Side-chain requirements of a minibinder against fatty acyl-CoA reductase wat

The target, fatty acyl-CoA reductase wat from Trichonephila, is represented by this sequence, possibly a single domain: MSDEQKESIKVARGRVKASLTRLENGVDNLNLKNEILIRLQILQELIADFERLDAELRAEESEIVDFEKRYFDLKLKFKDKIDKVIDASCSINVGGQNISIALSKE

The starting design is an 89-residue minibinder: SLERNNRRARERVLRMLRYAADNEAPLLDRVDDVMALFARAYYRLSPAMREASDRVLDYLRDYASRNGGRFGDDPEEVIDRVAEMFRAA

Here is the predicted structure of the unmutated complex.
């Protein structure tokens, strides 16, 4: 691998890291289901892109352990927010009283 | 190299399982992550590692199904068993 190719990969990997940071910085302000779902999809694309780029670099230059940990942490936050939004949206009125139906999370 | 690809995949799967155990996170989310990892990397792995990966996925799916998508009483036993499946590859 040429130095130019290696540098290009590192730049692209850096852009993926910046995108993760932007998701991390915005997660606490998300309250709408569709916004959370879109960002969860973006997060899935980020780990796939990071994995692909990072694998092209030498083991000593790999950052997969740190990035993966941040990915897991953020994914857990998104999943928790989605679960809260889904639970609220599944409330059903019976006789003028809300009855929440617990959906199986299979 | 196949050796690096094998090691990288093995280490990532074990970290995925460790994360779920340490953070009381759903094991099913890690099974999904493992499936996605292998779907992307499968043909970059050695034949022996591909076979081990298939067995690991079958084991984790079955275990998760029996335990409501979470670890049971002994997450270390699950992690050790998966590590042993990879050691044979």
């Amino acid at each position: 691998m040429s130095d130019e190719q290696k540098e290009s990969i590192k730049v692209a990997r850096g852009r993926v890291k910046a995108s993760l940071t932007r998701l991390e910085n915005g997660v606490d302000n998300l309250n709408l289901k569709n916004e959370i779902l879109i960002r969860l999809q973006i997060l899935q694309e980020l780990i796939a892109d990071f994995e692909r780029l990072d694998a092209e670099l030498r083991a000593e230059e790999s950052e997969i352990v740190d990035f993966e940990k941040r990915y897991f942490d953020l994914k857990l936050k998104f999943k928790d927010k989605i679960d809260k939004v889904i639970d609220a949206s599944c409330s059903i009125n019976v006789g003028g009283q809300n009855i929440s139906i617990a959906l199986s999370k299979e | 190299s196949l050796e690096r690809n094998n090691r990288r995949a093995r280490e990532r799967v074990l970290r995925m399982l460790r994360y779920a155990a340490d953070n009381e996170a759903p094991l099913l989310d890690r099974v999904d992550d493992v499936m996605a990892l292998f779907a992307r990397a499968y043909y970059r792995l050695s034949p022996a590692m591909r076979e081990a990966s298939d067995r690991v996925l079958d084991y984790l799916r079955d275990y998760a199904s029996r335990n409501g998508g979470r670890f049971g009483d002994d997450p270390e036993e699950v992690i050790d068993r998966v590590a042993e499946m990879f050691r044979a590859a």

The site is largely helical. It offers the acidic E51, D54, E68 and D73, the nonpolar A55, I64 and V65, the aromatic Y71 and F72, and the basic K69, K75 and K79. The binder meets it with its first two helices. The structures and binding effects described here, however plausible, are computed predictions and not measurements. Each variant is made from and compared with the running best, initially the starting design.

The first variant, M16->R, replaces a helix 1 methionine that rests against target F72. Predicted affinity falls sharply. No reliable bound arrangement emerges, perhaps because a charged group is poorly accommodated where methionine covers the ring.

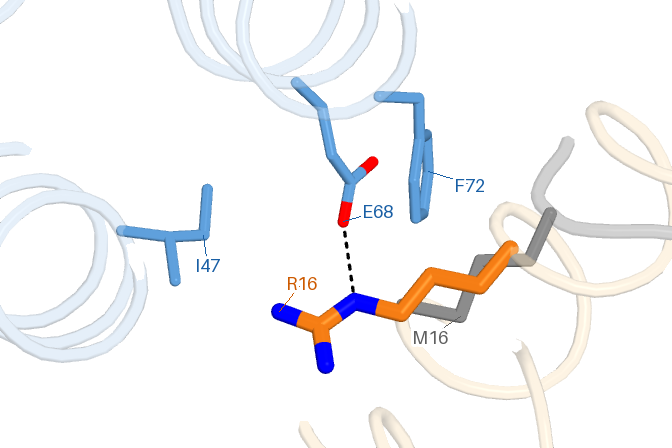
M16->R near target I47, E68 and F72, with the old side chain gray, the new one orange and target residues blue. Throughout, dashed lines are the polar contacts of just the one model drawn; the text goes by what most predictions agree on, which may be fewer bonds.

Also in helix 1, R8->K alters an arginine that forms a salt bridge with target D54 and lies against A55 and I64. The result is a large fall in predicted affinity. The binder cannot be placed with confidence, and since lysine is also positive, charge alone seems insufficient here.

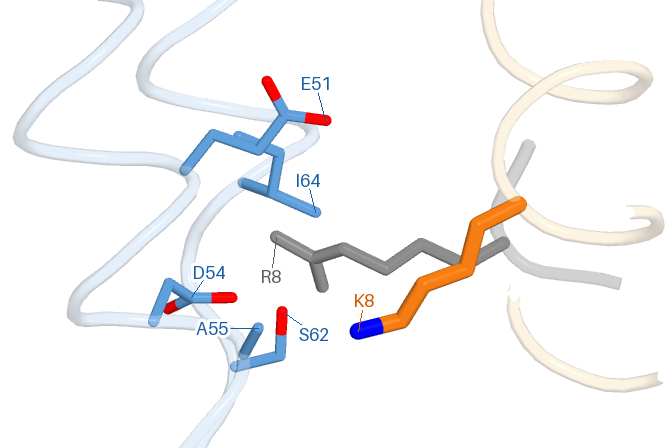
R8->K beside target D54, A55 and I64.

L28->E changes a helix 2 leucine that has no persistent contact with the target. Predicted affinity falls steeply. The glutamate makes no lasting contact either, and new packing of binder R12 against target E51 does not explain the loss. The leucine may help support the binder's own fold.

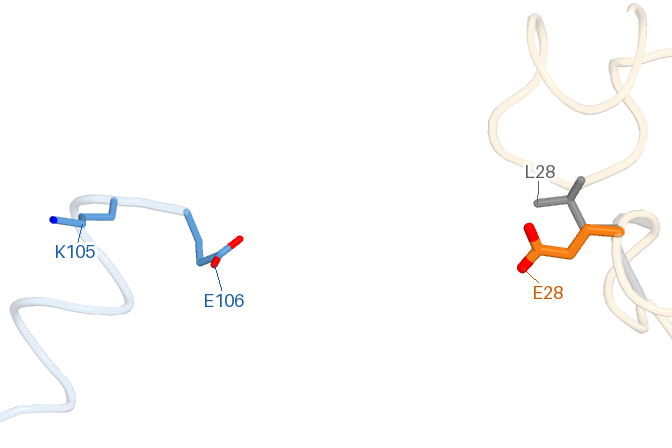
L28->E with target K105 and E106.

Binder R12 bridges target E51 and E68 while touching I64. With R12->K, predicted affinity falls far below that of the running best. The complex becomes uncertain, plausibly because lysine's single amino group cannot span both acids as arginine's broad guanidinium group does.

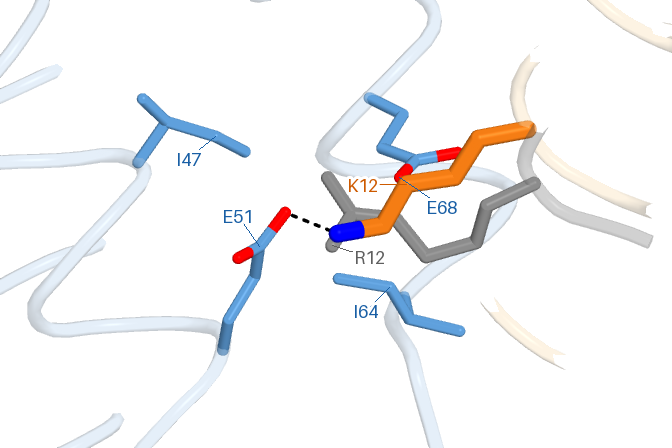
R12->K among target I47, E51, I64 and E68.

R15->F puts an aromatic ring in place of a helix 1 arginine that leans on target V65 and pairs with E68. A large fall in predicted affinity follows. There is no dependable pose to inspect, but phenylalanine cannot form the salt bridge, which is a likely cost.

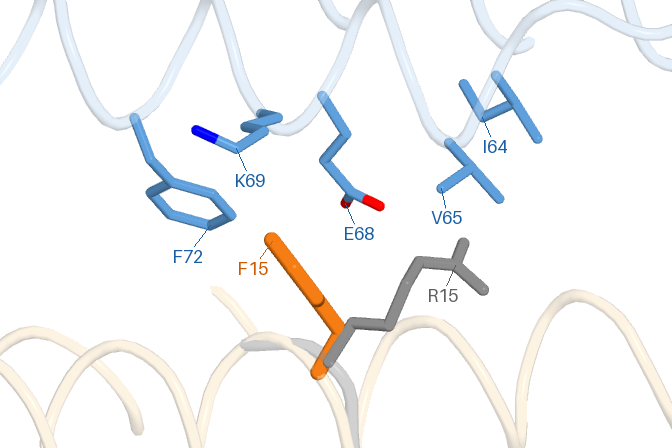
R15->F near target V65, E68 and K69.

In helix 2, D33->F replaces an aspartate that hydrogen-bonds to and lies against target Y71 and forms a salt bridge with K75. Predicted affinity falls heavily. The binding geometry is unresolved; a bulky ring presumably gives up both polar interactions and may crowd the site.

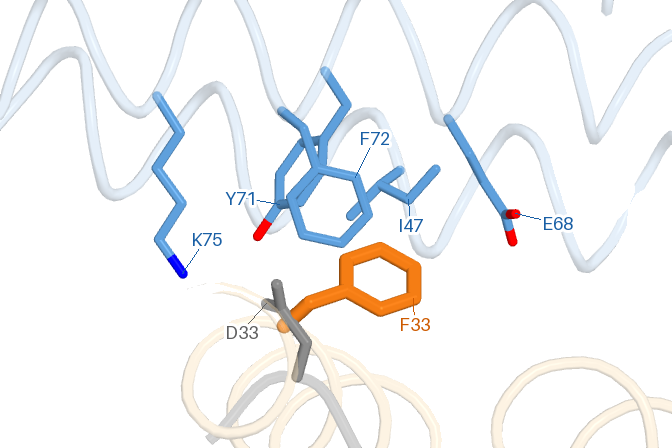
D33->F facing target Y71, F72 and K75.

R8->N returns to the arginine that contacts target D54, A55 and I64. Here predicted affinity falls by a wide margin. No convincing complex results, and the short, neutral asparagine probably supplies neither the reach nor the attraction to D54.

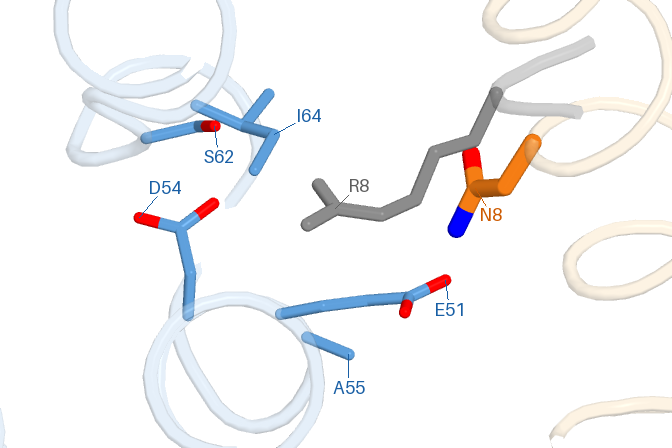
R8->N with target D54, A55, S62 and I64.

R8->H offers a ring to the same target residues, D54, A55 and I64. Again predicted affinity falls greatly, and the binder's placement is uncertain. Taken together, lysine, asparagine and histidine suggest that this position needs arginine's combination of length, charge and hydrogen-bond donors.

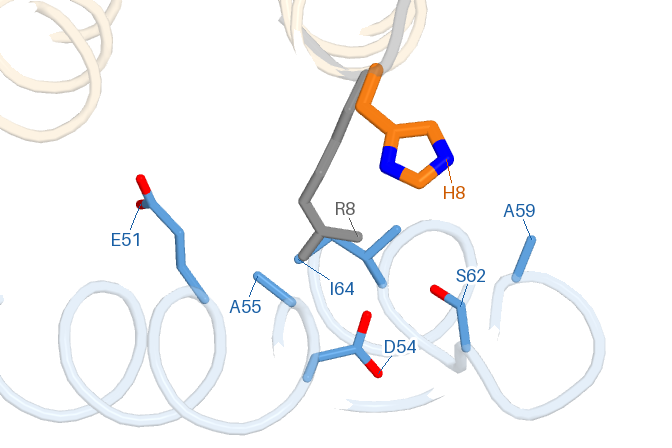
R8->H, laid onto the earlier design's pose, near target D54, A55 and I64.

R12->W substitutes tryptophan for the arginine that links target E51 and E68 beside I64. The fall in predicted affinity is severe. Without a trustworthy pose the reason is an inference, but as neither aromatic bulk nor lysine's charge serves, the guanidinium group appears to matter.

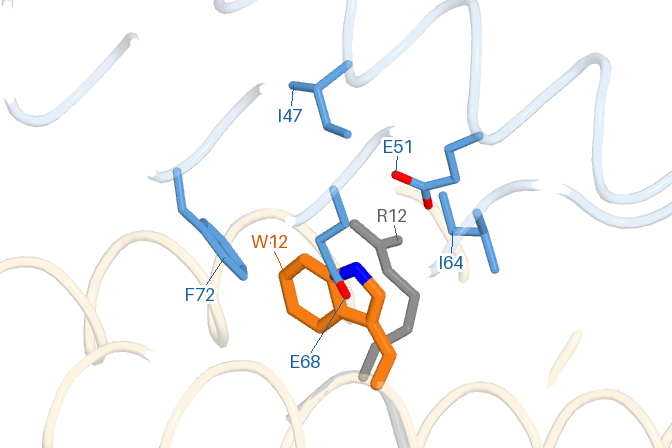
R12->W, laid onto the earlier design's pose, near target E51, I64 and E68.

R50->Q neutralizes a helix 3 arginine that makes no sustained contact with the target. Predicted affinity rises, and the mutation is carried forward in the new running best. The glutamine likewise has no regular partner on the target, so the contacts leave this gain unexplained.

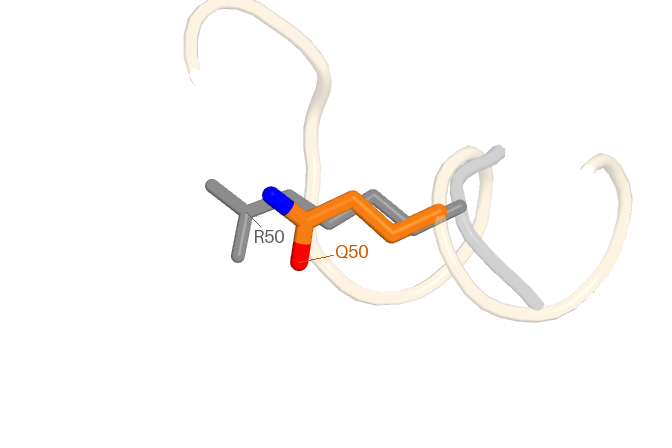
R50->Q, with no target residue close enough to be drawn.

On this background, Y19->W enlarges a helix 1 tyrosine that lies along target K69, F72 and D73 and hydrogen-bonds to D73. Predicted affinity falls. Tryptophan keeps that bond and the F72 contact, but trades packing against K69 and D73 for L76. Among other shifts, binder D33 loses its hydrogen bond to target Y71, suggesting that the larger ring unsettles the wider fit.

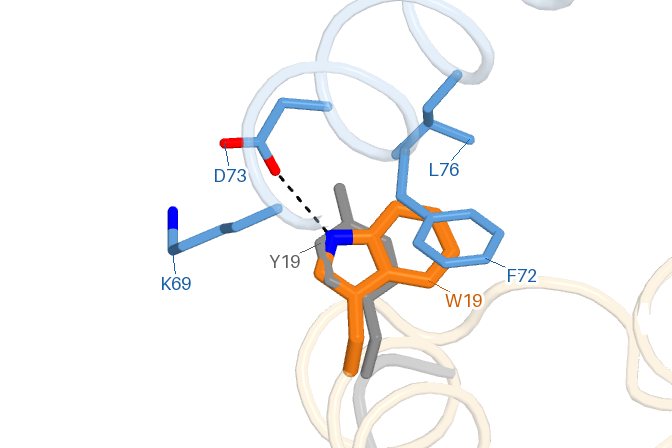
Y19->W against target K69, F72, D73 and L76.

M16->V shortens the binder side chain that rests on target F72. Predicted affinity falls a long way. Valine still touches F72, but binder R15, Y19 and R30 lose packing against target E68, K69 and F72, respectively. New contacts, including a salt bridge from binder R44 to target E51, do not compensate. Methionine's long, unbranched chain may let its neighbors seat better.

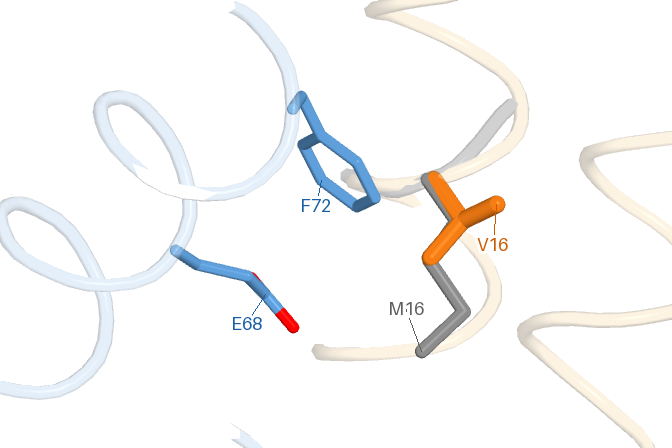
M16->V beside target E68 and F72.

In a binder loop, A25->V enlarges an alanine that only grazes target L76. The variant shows a fall in predicted affinity. Valine also just brushes L76, while binder R15 and D33 lose packing against target E68 and Y71. Binder Y19 gains a hydrogen bond to the target backbone at F72, and binder R44 pairs with target E56. These mixed changes give no clear cause, although a branched residue might strain the loop.

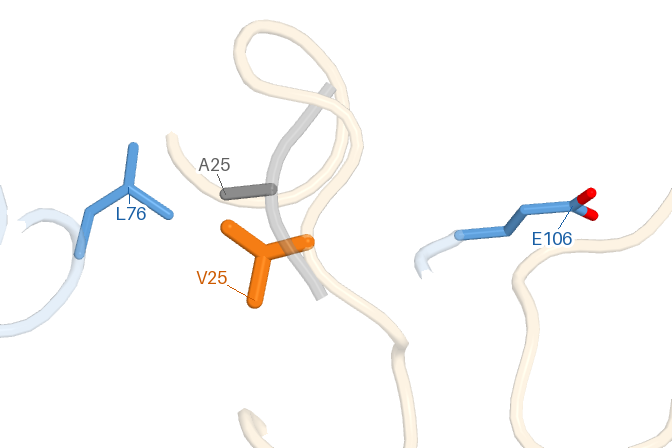
A25->V with target L76 and E106.

D33->E adds a methylene group to the aspartate that engages target Y71 and K75. Predicted affinity falls sharply. Yet glutamate preserves the hydrogen bond, packing and salt bridge, and also reaches target F72, so the contacts do not account for the result. Together with the phenylalanine variant, it suggests that a short side chain fits best here.

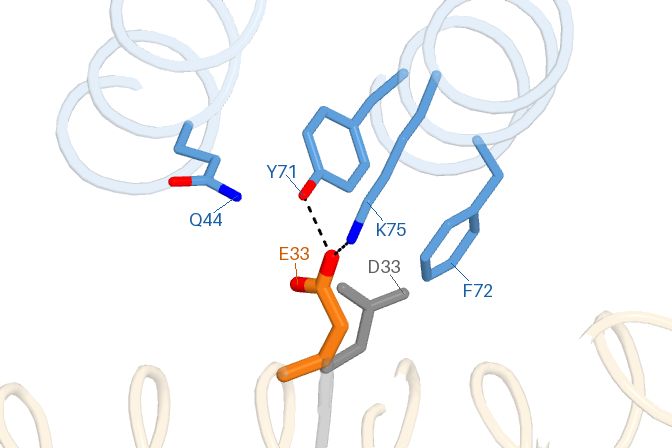
D33->E near target Q44, Y71, F72 and K75.

Near the start of helix 1, R4->Y replaces an arginine that hydrogen-bonds to the target backbone at A55 and L57. Predicted affinity rises, and this variant, which retains Q50, becomes the running best. The tyrosine settles against target A59, binder R8 gains a hydrogen bond to target S62, and binder L37 comes to rest on target E51. The benefit may come from the ring's own packing, from these adjustments, or from both.

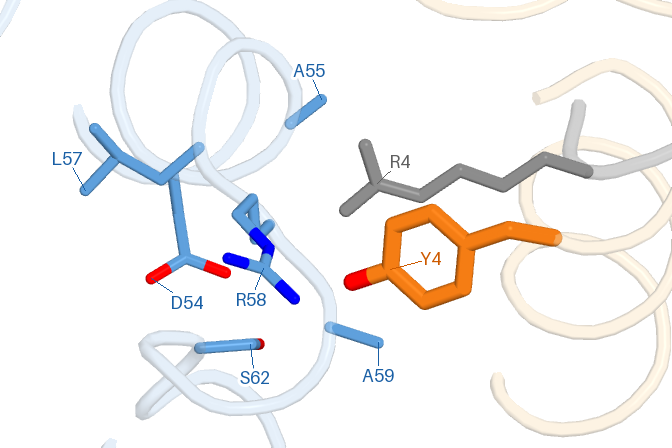
R4->Y beside target A55, L57, A59 and S62.

With Y4 and Q50 in place, M16->R is applied again to the methionine lying on target F72. Predicted affinity falls steeply. This time a pose is available, in which the arginine touches F72 and forms a salt bridge with target E68. Binder R12 gains packing against target E51, but binder R15, Y19 and D29 lose theirs against target E68, K69 and K75. As with valine, replacing methionine seems to disturb the surrounding fit.

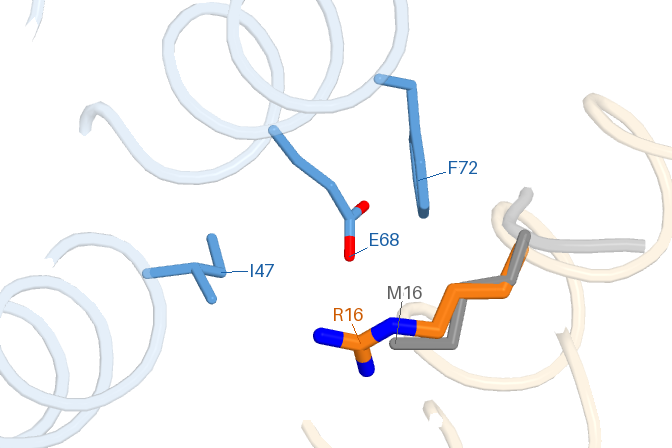
M16->R with target I47, E68 and F72.

The best design overall is R4->Y + R50->Q, with predicted affinity far above the start and a confidently modelled interface: SLEYNNRRARERVLRMLRYAADNEAPLLDRVDDVMALFARAYYRLSPAMQEASDRVLDYLRDYASRNGGRFGDDPEEVIDRVAEMFRAA

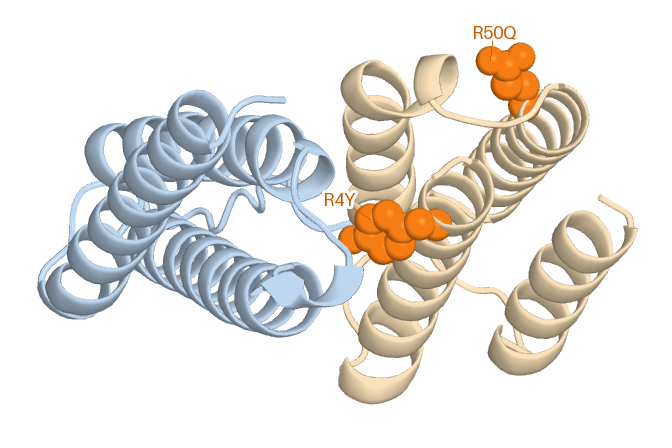
The whole final complex, with the target pale blue, the binder pale orange and the side chains from R4->Y + R50->Q as orange spheres.

The predictions favor a binder whose first helix presents arginines to the target's acids: R8 to E51 and D54, R12 to E51 and E68, and R15 to E68, with their stems against target I64 and V65. Around target F72 they favor a flexible, uncharged methionine at binder position 16, and tyrosine over tryptophan at 19. On the second helix, a short acid at 33 suits target Y71 and K75. Binder D29 and R44 pair with target K79 and E51, though neither is tested by mutation. Tyrosine is preferred to arginine at binder position 4, beside target A59. Where the binder makes little or no contact, the preferences are A25, L28 and Q50.

The changes to avoid, on this computed evidence, are lysine at binder position 8 or 12, neutral replacements for the arginines at 8, 12 and 15, a charged or branched residue at 16, an acid at 28, and extra bulk at 19, 25 or 33. Keeping a charge or adding a contact does not by itself protect predicted affinity; this surface appears to need the appropriate side-chain length and shape as well.